Fitting a minibinder to an RnlA/LsoA domain protein

The surface this binder covers is built mostly from helices, with aromatic and aliphatic patches set among polar groups and positively charged side chains. It belongs to a bacterial toxin RNase RnlA/LsoA DBD domain-containing protein from Lachnospiraceae, and the sequence here may be just one domain of it. All structures and binding effects below are predicted by computation, and none has been measured.

Target sequence: MISYITELVDIEEIPKIFNNTYNVSIDKDEVCSEFQFYMPNSFDKFSSKMEKALLQAVYNLKLNGKMFDGTFLAHPAMRVVEAHLKILLVKYEIIPDAKYIKDNGFNMFDKLGAKYKLKMDQHGTATEDKAKYIGNLYTFYHNNRHVLFHWDDPTGPLDTTKLLSVEDAHDKIKRALAIIDEYYE

Starting minibinder, 68 residues: HHGDDGDDDDARAKLDSYGFDILNVYWAQDYNLWEAYYSGAIDFTYDETEAAEDAIWDKMDPVWDLIQ

The two are predicted to dock like this:
């Protein structure tokens, strides 16, 4: 329901659509307060673009109701996870700039069972603790890539059937916020 | 009658009440764009898909400016 609505909506139609679908009344001050609650270590550490996406993710935690495809609710949070990962890879000199990922993918991780870790010769300037954190961040990113797009395995069949319920999307958002905030502990 | 201040107040009240809902329309468009790219439903290059995403982000900017 909500996905087909979002393809062609002007600003005057939005209240009708959301009132019929979500039945929500939320203000900006509540979202800002909850953002600081969910991200107490990091709420003042983000660029304007990343902060806006995180505020959107926090707003999306307050949306309830039934929808056919709740996956888009987690999309802003997962875009920040990807950006945060790229920023850290550049910060610790593991890659030269974010364009490296466009050209090469995330080729600096080894799979170890169900988890990923930075290759031992590709820690750059990261300490052991930061390299471990980056591995955990990538593991979370990799396991939830379908929120960004419906493609789990670049060499396998396209996984277009992994739709999230609202509850599943909320879980992904909360986990994304927590792992980002952990960096700033 | 042409009260520019009145029109700004009406738009402001809508954005204060529904600003995040308006932004979610654009976030859903962004998600659907990348889904279409990776599923092959559109034949865009990666760069063309990024350009389409930039156009979506451009629509978000004035909404954020008014939400404050």
């Amino acid at each position: 329901m909500i996905s087909y609505i979002t393809e062609l909506v002007d600003i005057e139609e939005i209240p009708k659509i959301f009132n019929n679908t979500y039945n929500v009344s939320i203000d900006k001050d509540e979202v800002c307060s909850e953002f600081q609650f969910y991200m107490p270590n990091s709420f003042d550490k983000f660029s304007s673009k990343m902060e806006k996406a995180l505020l959107q993710a926090v707003y999306n935690l307050k949306l309830n109701g039934k929808m056919f495809d709740g996956t888009f609710l987690a999309h802003p949070a997962m875009r920040v996870v990807e950006a945060h990962l790229k920023i850290l890879l550049v910060k610790y000199e593991i890659i030269p700039d974010a364009k490296y990922i466009k050209d090469n993918g995330f080729n600096m991780f080894d799979k170890l069972g169900a988890k990923y870790k930075l290759k031992m010769d590709q820690h750059g300037t990261a300490t052991e603790d930061k390299a471990k954190y980056i591995g955990n961040l990538y593991t979370f990113y990799h396991n939830n890539r379908h929120v960004l797009f419906h493609w789990d395995d670049p060499t396998g069949p396209l996984d277009t059937t992994k739709l999230l319920s609202v509850e599943d999307a909320h879980d992904k958002i909360k986990r994304a916020l927590a792992i980002i905030d952990e960096y700033y502990e | 009658h042409h009260g520019d201040d009145g029109d700004d107040d009406d738009a402001r009240a809508k954005l204060d009440s529904y600003g995040f809902d308006i932004l979610n329309v654009y976030w859903a468009q962004d998600y659907n764009l990348w889904e279409a790219y990776y599923s092959g439903a559109i034949d865009f290059t990666y760069d063309e898909t990024e350009a389409a995403e930039d156009a979506i982000w451009d629509k978000m900017d004035p909404v954020w400016d008014l939400i404050q």

The binder begins with its first helix against target residues including Q56, Y59, F72 and H75, while its second helix meets target K49, K52, R79 and K102. Each round makes one or more swaps in the baseline, the best design so far, and is judged against it.

Round 1. What follows from swapping F to Y at position 44, in the loop between the binder's helices? The design ranks higher and becomes the baseline. F44 has no settled contact, and Y44 only grazes target I2. The binder also shifts, and its Y31 and E35 lose their contacts with target H150. A hydroxyl may suit an exposed loop, but the contacts do not explain the gain.

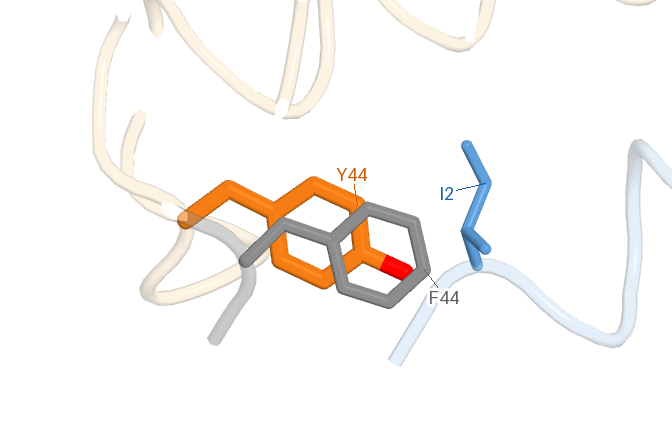
F to Y at position 44 near target I2, with the old binder laid onto the new pose; close-ups show the old side chain in gray, the new in orange and target residues in blue. The close-ups each come from a single predicted structure, whose polar contacts are dashed; the text goes by what most predictions agree on, which may be fewer bonds.

Round 2. How does E to D at position 50, in the second helix, fare? It is expected to hurt, so E50 stays. Neither acid holds a steady target contact in this comparison. Elsewhere, binder F20 gains target L55, and binder W34 replaces E35 against target F149. These changes offer no clear cause, though aspartate's poorer fit to helices may contribute.

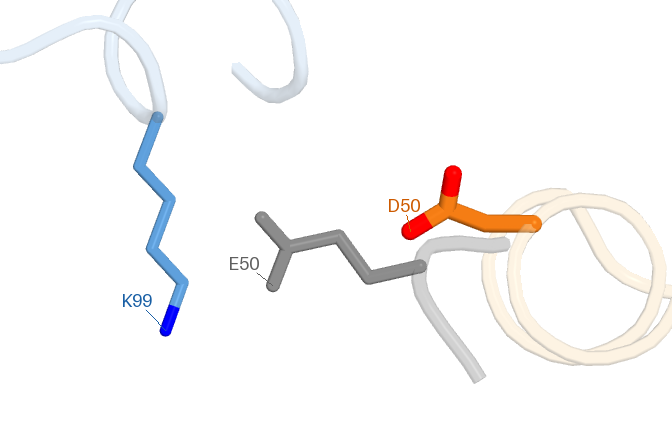
E to D at position 50, with target K99.

Round 3. What does W to F at position 27, in the first helix, do? The variant is expected to be a much weaker binder and is dropped. W27 lies against target A53, Q56, P76 and R79. Phenylalanine keeps all but R79, and the binder moves on the target. The larger indole probably spans this site better, offering a broad aromatic face to the arginine.

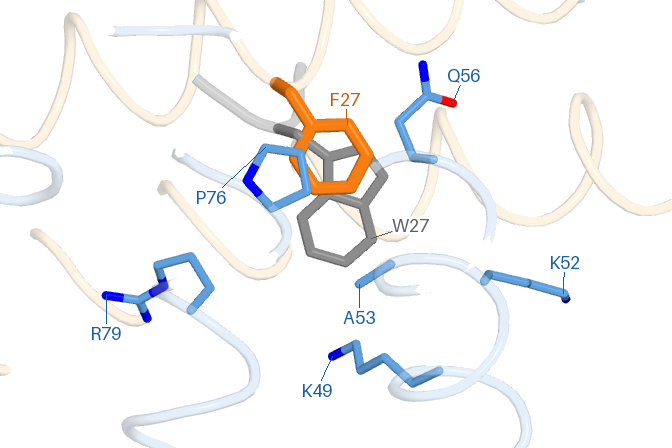
W to F at position 27, among target A53, Q56, P76 and R79.

Round 4. What comes of E to F at position 35, further along the first helix? The design ranks far lower, leaving the baseline unchanged. E35 forms a salt bridge with target R145 and touches F149, despite lying near the like charge of target E82. With phenylalanine, the binder cannot be placed reliably, so its new contacts are unknown. Trading a charge partner for a bulky nonpolar ring is a plausible cause.

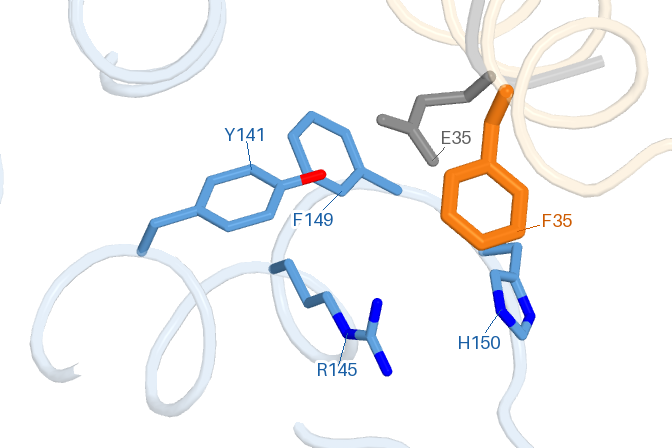
E to F at position 35, with target Y141, R145, F149 and H150.

Round 5. Where does D to N at position 21, in the first helix, leave the design? The swap is predicted to stabilize the complex and is carried forward. D21 rests against target F18 and Y59 and hydrogen bonds to Y59. N21 keeps that bond and adds one to target T21, against which it now packs. Binder A13, S17 and Y38 also gain contacts with target I26, Y59 and R145, respectively. A neutral amide can donate as well as accept hydrogen bonds, and is probably easier to bury beside aromatic rings than a charge.

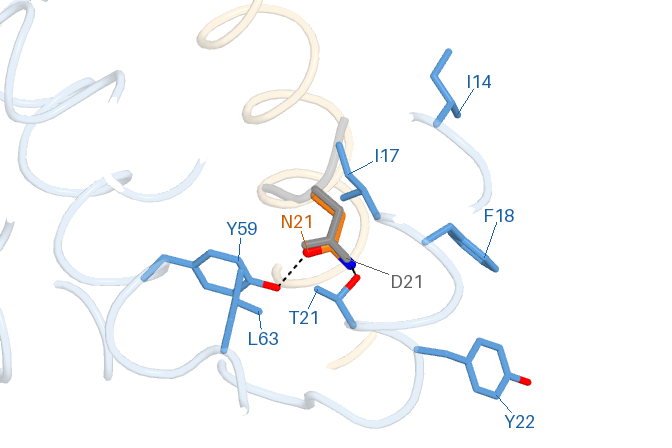
D to N at position 21, with target F18, T21 and Y59.

Round 6. What is the joint effect of G to Y at position 19 in the first helix, with I to Y at position 42 and Y to I at position 44 in the loop? Together they are expected to help, and all three enter the baseline. Position 19 has no stable partner before or after. Position 42 moves from target W151 to M1 and I5, and position 44 from target M1 to I2. Binder D30 exchanges a salt bridge with target R79 for a hydrogen bond to H75. The loop may fit the target's nonpolar N-terminal residues better, and replacing glycine may steady the helix, but no single swap can take the credit.

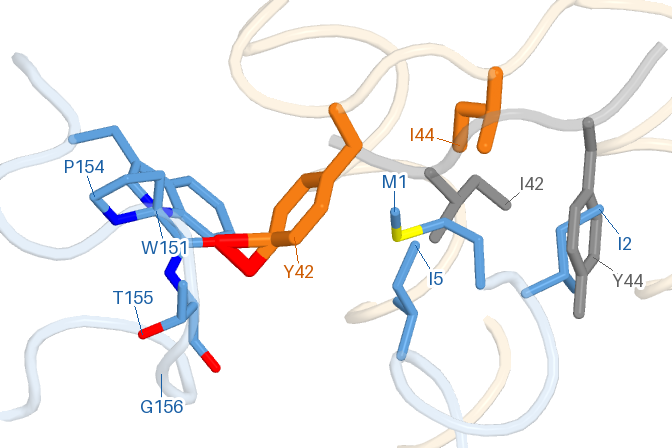
I to Y at position 42 and Y to I at position 44, with target M1, I2, I5 and W151.

Round 7. How does N to V at position 24, in the first helix, compare? It ranks about level, and the baseline keeps N24. Asparagine hydrogen bonds to target Q56 and N60 and touches F72, whereas valine leans on target Y59 and L63. This site offers both polar and nonpolar partners, so new packing may make up for the lost bonds.

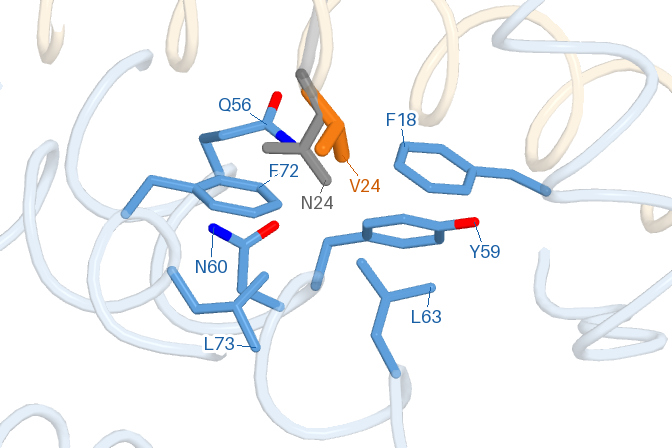
N to V at position 24, with target Q56, Y59, N60, L63 and F72.

Round 8. What happens when the first helix takes F to I at position 20, N to T at position 21 and Q to N at position 29? The combination is predicted to destabilize the complex greatly and is discarded. In the baseline, F20 sits against target V31, Q56 and Y59, N21 hydrogen bonds to target Y59, and Q29 touches target V9. The variant has no dependable bound arrangement. Adjacent beta-branched residues might strain the helix and spoil its fit around target Y59, but the swaps cannot be judged separately.

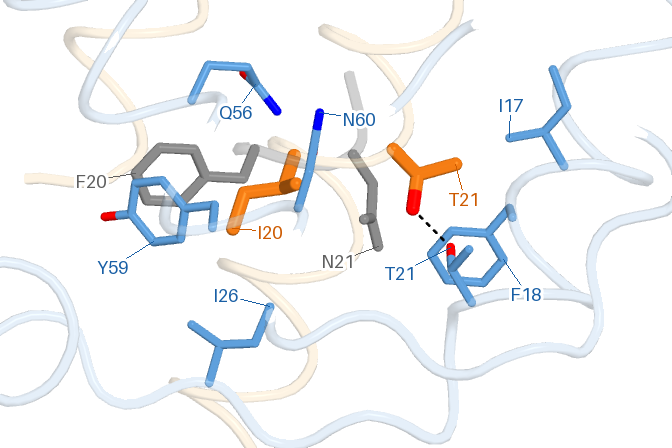
F to I at position 20 and N to T at position 21, with target F18, Q56 and Y59.

Round 9. What is the effect of Y to L at position 31, in the first helix? Predicted binding is about the same, and the swap is not adopted. Leucine preserves tyrosine's contacts with target T71, F72 and H75, including a backbone hydrogen bond to H75, and adds L148. Elsewhere, binder D61 gains a salt bridge with target K52, while binder Y38 loses its hydrogen bond to target Y141. Nonpolar bulk seems sufficient at position 31.

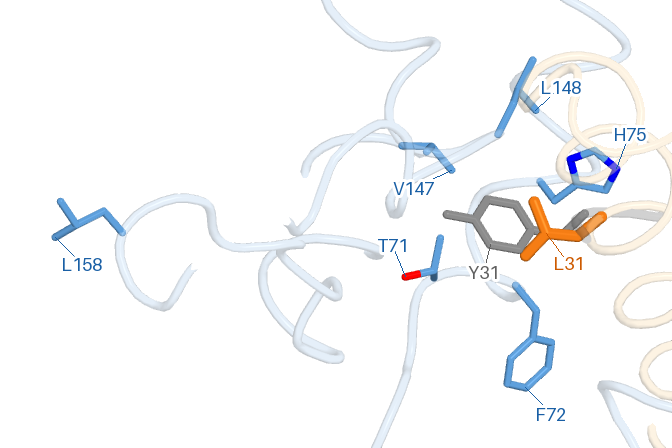
Y to L at position 31, with target T71, F72, H75 and L148.

Round 10. How do D to S at position 30 and Y to L at position 31, in the first helix, combine with Y to I at position 42 in the loop? The ranking hardly moves, so the baseline stands. Serine retains the hydrogen bond to target H75 without aspartate's packing, and leucine again covers target T71, F72 and H75. Isoleucine gives up Y42's contacts with target M1 and I5. Those loop contacts may be dispensable, although opposing effects could cancel.

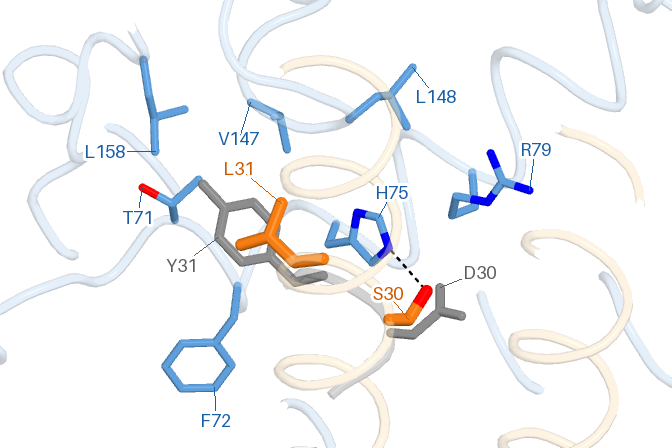
Y to L at position 31 and D to S at position 30, with target T71, F72, H75 and R79.

Round 11. What results from N to L at position 24, in the first helix? It is expected neither to help nor to hurt appreciably, and N24 remains. Leucine loses the hydrogen bonds to target Q56 and N60, keeps F72 and reaches F18 and L73. As with valine, hydrophobic contact appears to substitute for polar bonding without improving on it.

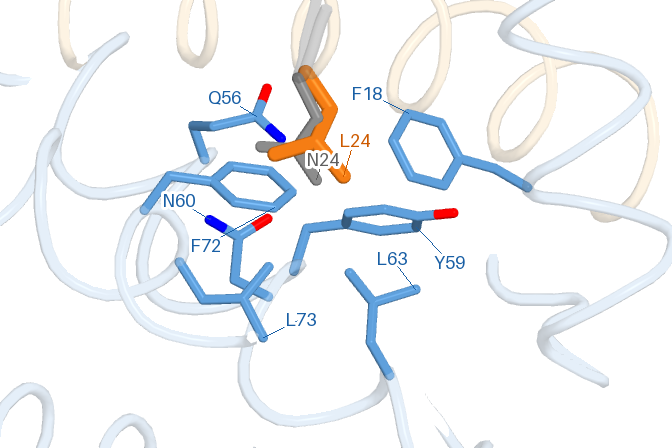
N to L at position 24, with target F18, Q56, N60, F72 and L73.

Round 12. How does the design respond to E to S at position 48, in the second helix? It ranks far lower, so E48 is retained. The glutamate only brushes target I2, yet the serine variant has no trustworthy placement on the target. So faint a contact does not explain the loss. Serine's lower helix propensity or the change in charge might matter.

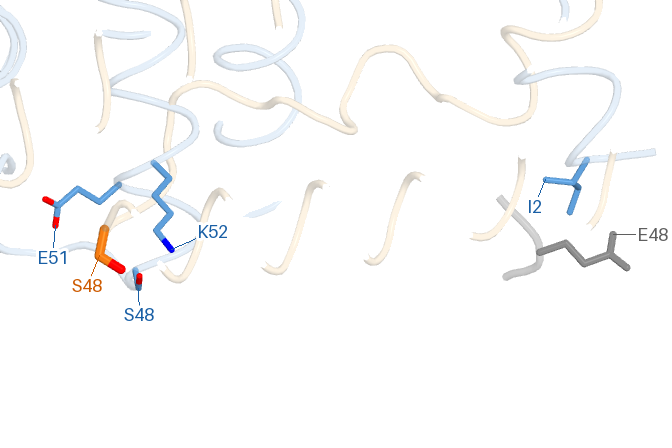
E to S at position 48, with the variant laid onto the earlier design's pose beside target I2, S48, E51 and K52.

Round 13. What does Y to W at position 42, in the loop, bring? The modelled complex is about as stable as before, and tyrosine stays. Y42 meets target M1 and I5, while W42 meets only I5. A larger ring apparently finds nothing more to grip here.

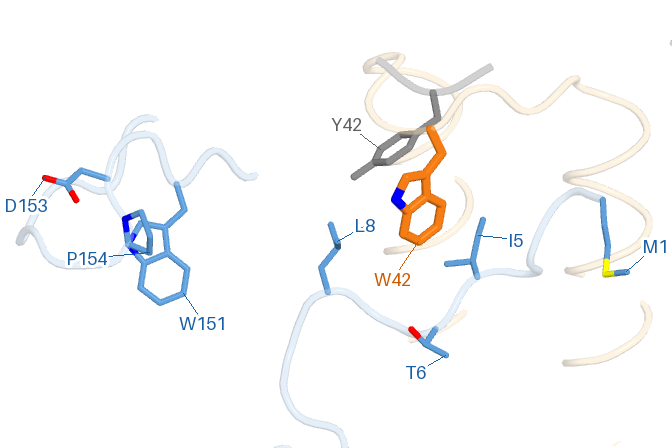
Y to W at position 42, with target M1, I5 and W151.

Round 14. Where does Q to L at position 29, in the first helix, rank? It roughly ties with the baseline and is not kept. Both side chains touch target V9. Nearby, binder L33 takes over from Y42 against target I5. Glutamine's methylene groups may already supply the nonpolar contact that the valine can use.

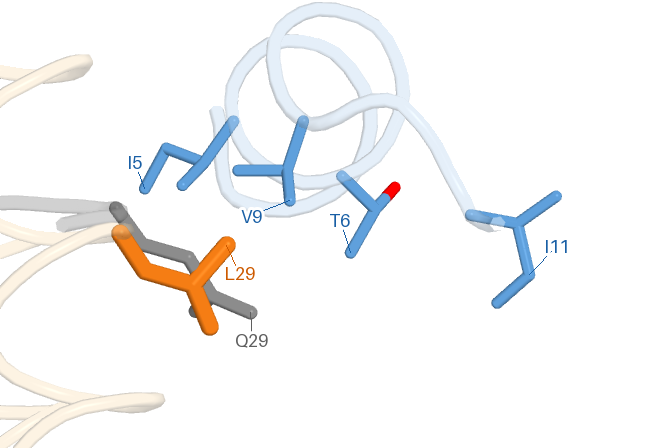
Q to L at position 29, with target I5, T6, V9 and I11.

Round 15. What follows from S to I at position 17, F to I at position 20 and Q to F at position 29, all in the first helix? The result is expected to be a far weaker binder and is set aside. S17 hydrogen bonds to the backbone of target I26 and has a backbone hydrogen bond with Y59, whereas I17 simply lies against target V24 and I26. I20 keeps target Y59 and gains I26 but loses V31 and Q56. F29 still touches target V9. The binder shifts, and its A13 and D16 lose contact with target D27. Isoleucine at position 20 is shared with round 8, which makes it a suspect, but it is never tested alone.

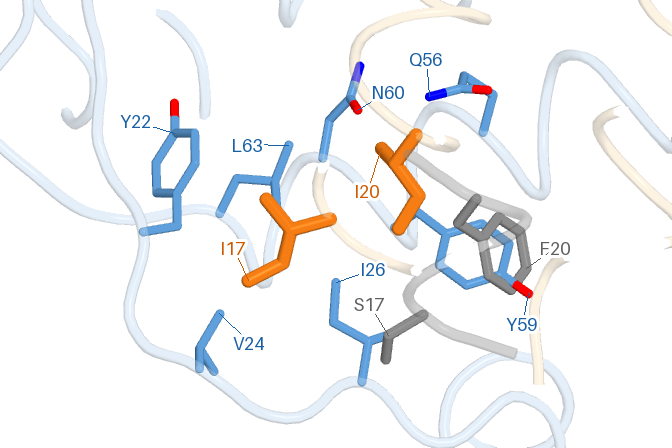
F to I at position 20 and S to I at position 17, with target V24, I26, Q56 and Y59.

The best design is the one from round 6, which ranks far higher than the start and has a confidently predicted interface. Its net swaps are G to Y at position 19, D to N at position 21, I to Y at position 42 and F to I at position 44.

Final sequence: HHGDDGDDDDARAKLDSYYFNILNVYWAQDYNLWEAYYSGAYDITYDETEAAEDAIWDKMDPVWDLIQ

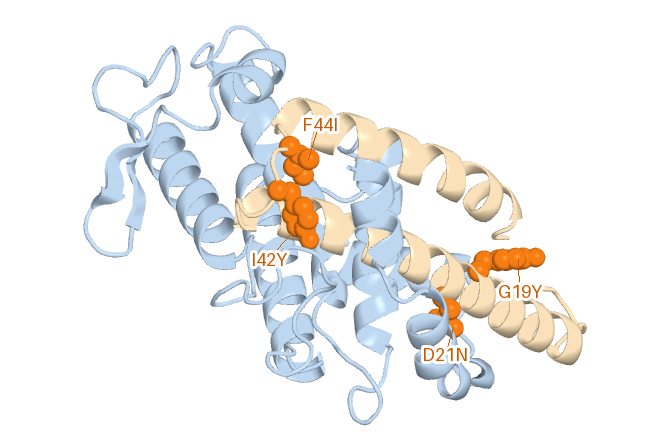
The whole final complex, with the target pale blue, the binder pale orange and side chains that differ from the start as orange spheres.

For this target, the predictions favor a first helix that combines large aromatic side chains with well-placed polar ones. The clearest preferences are tryptophan at position 27, reaching from target A53 to R79, neutral asparagine at 21 beside target Y59, and glutamate at 35 by the target loop spanning R145 to V147. Binder F20 and S17 are worth preserving, though that evidence comes from combined swaps. In the second helix, acidic side chains at 47, 50 and 53 pair with target K102, K86 and R79 in the final model, and binder W57 and W64 rest against lysines; of these positions, only 50 is tested.

The predictions leave more freedom elsewhere. Binder position 24 accepts asparagine, valine or leucine, 29 glutamine or leucine, 31 tyrosine or leucine, and 42 tyrosine or tryptophan. They argue against phenylalanine at 27 or 35, a return to aspartate at 21, and shortening the second helix's glutamates to serine at 48 or aspartate at 50, even where a model shows little direct contact.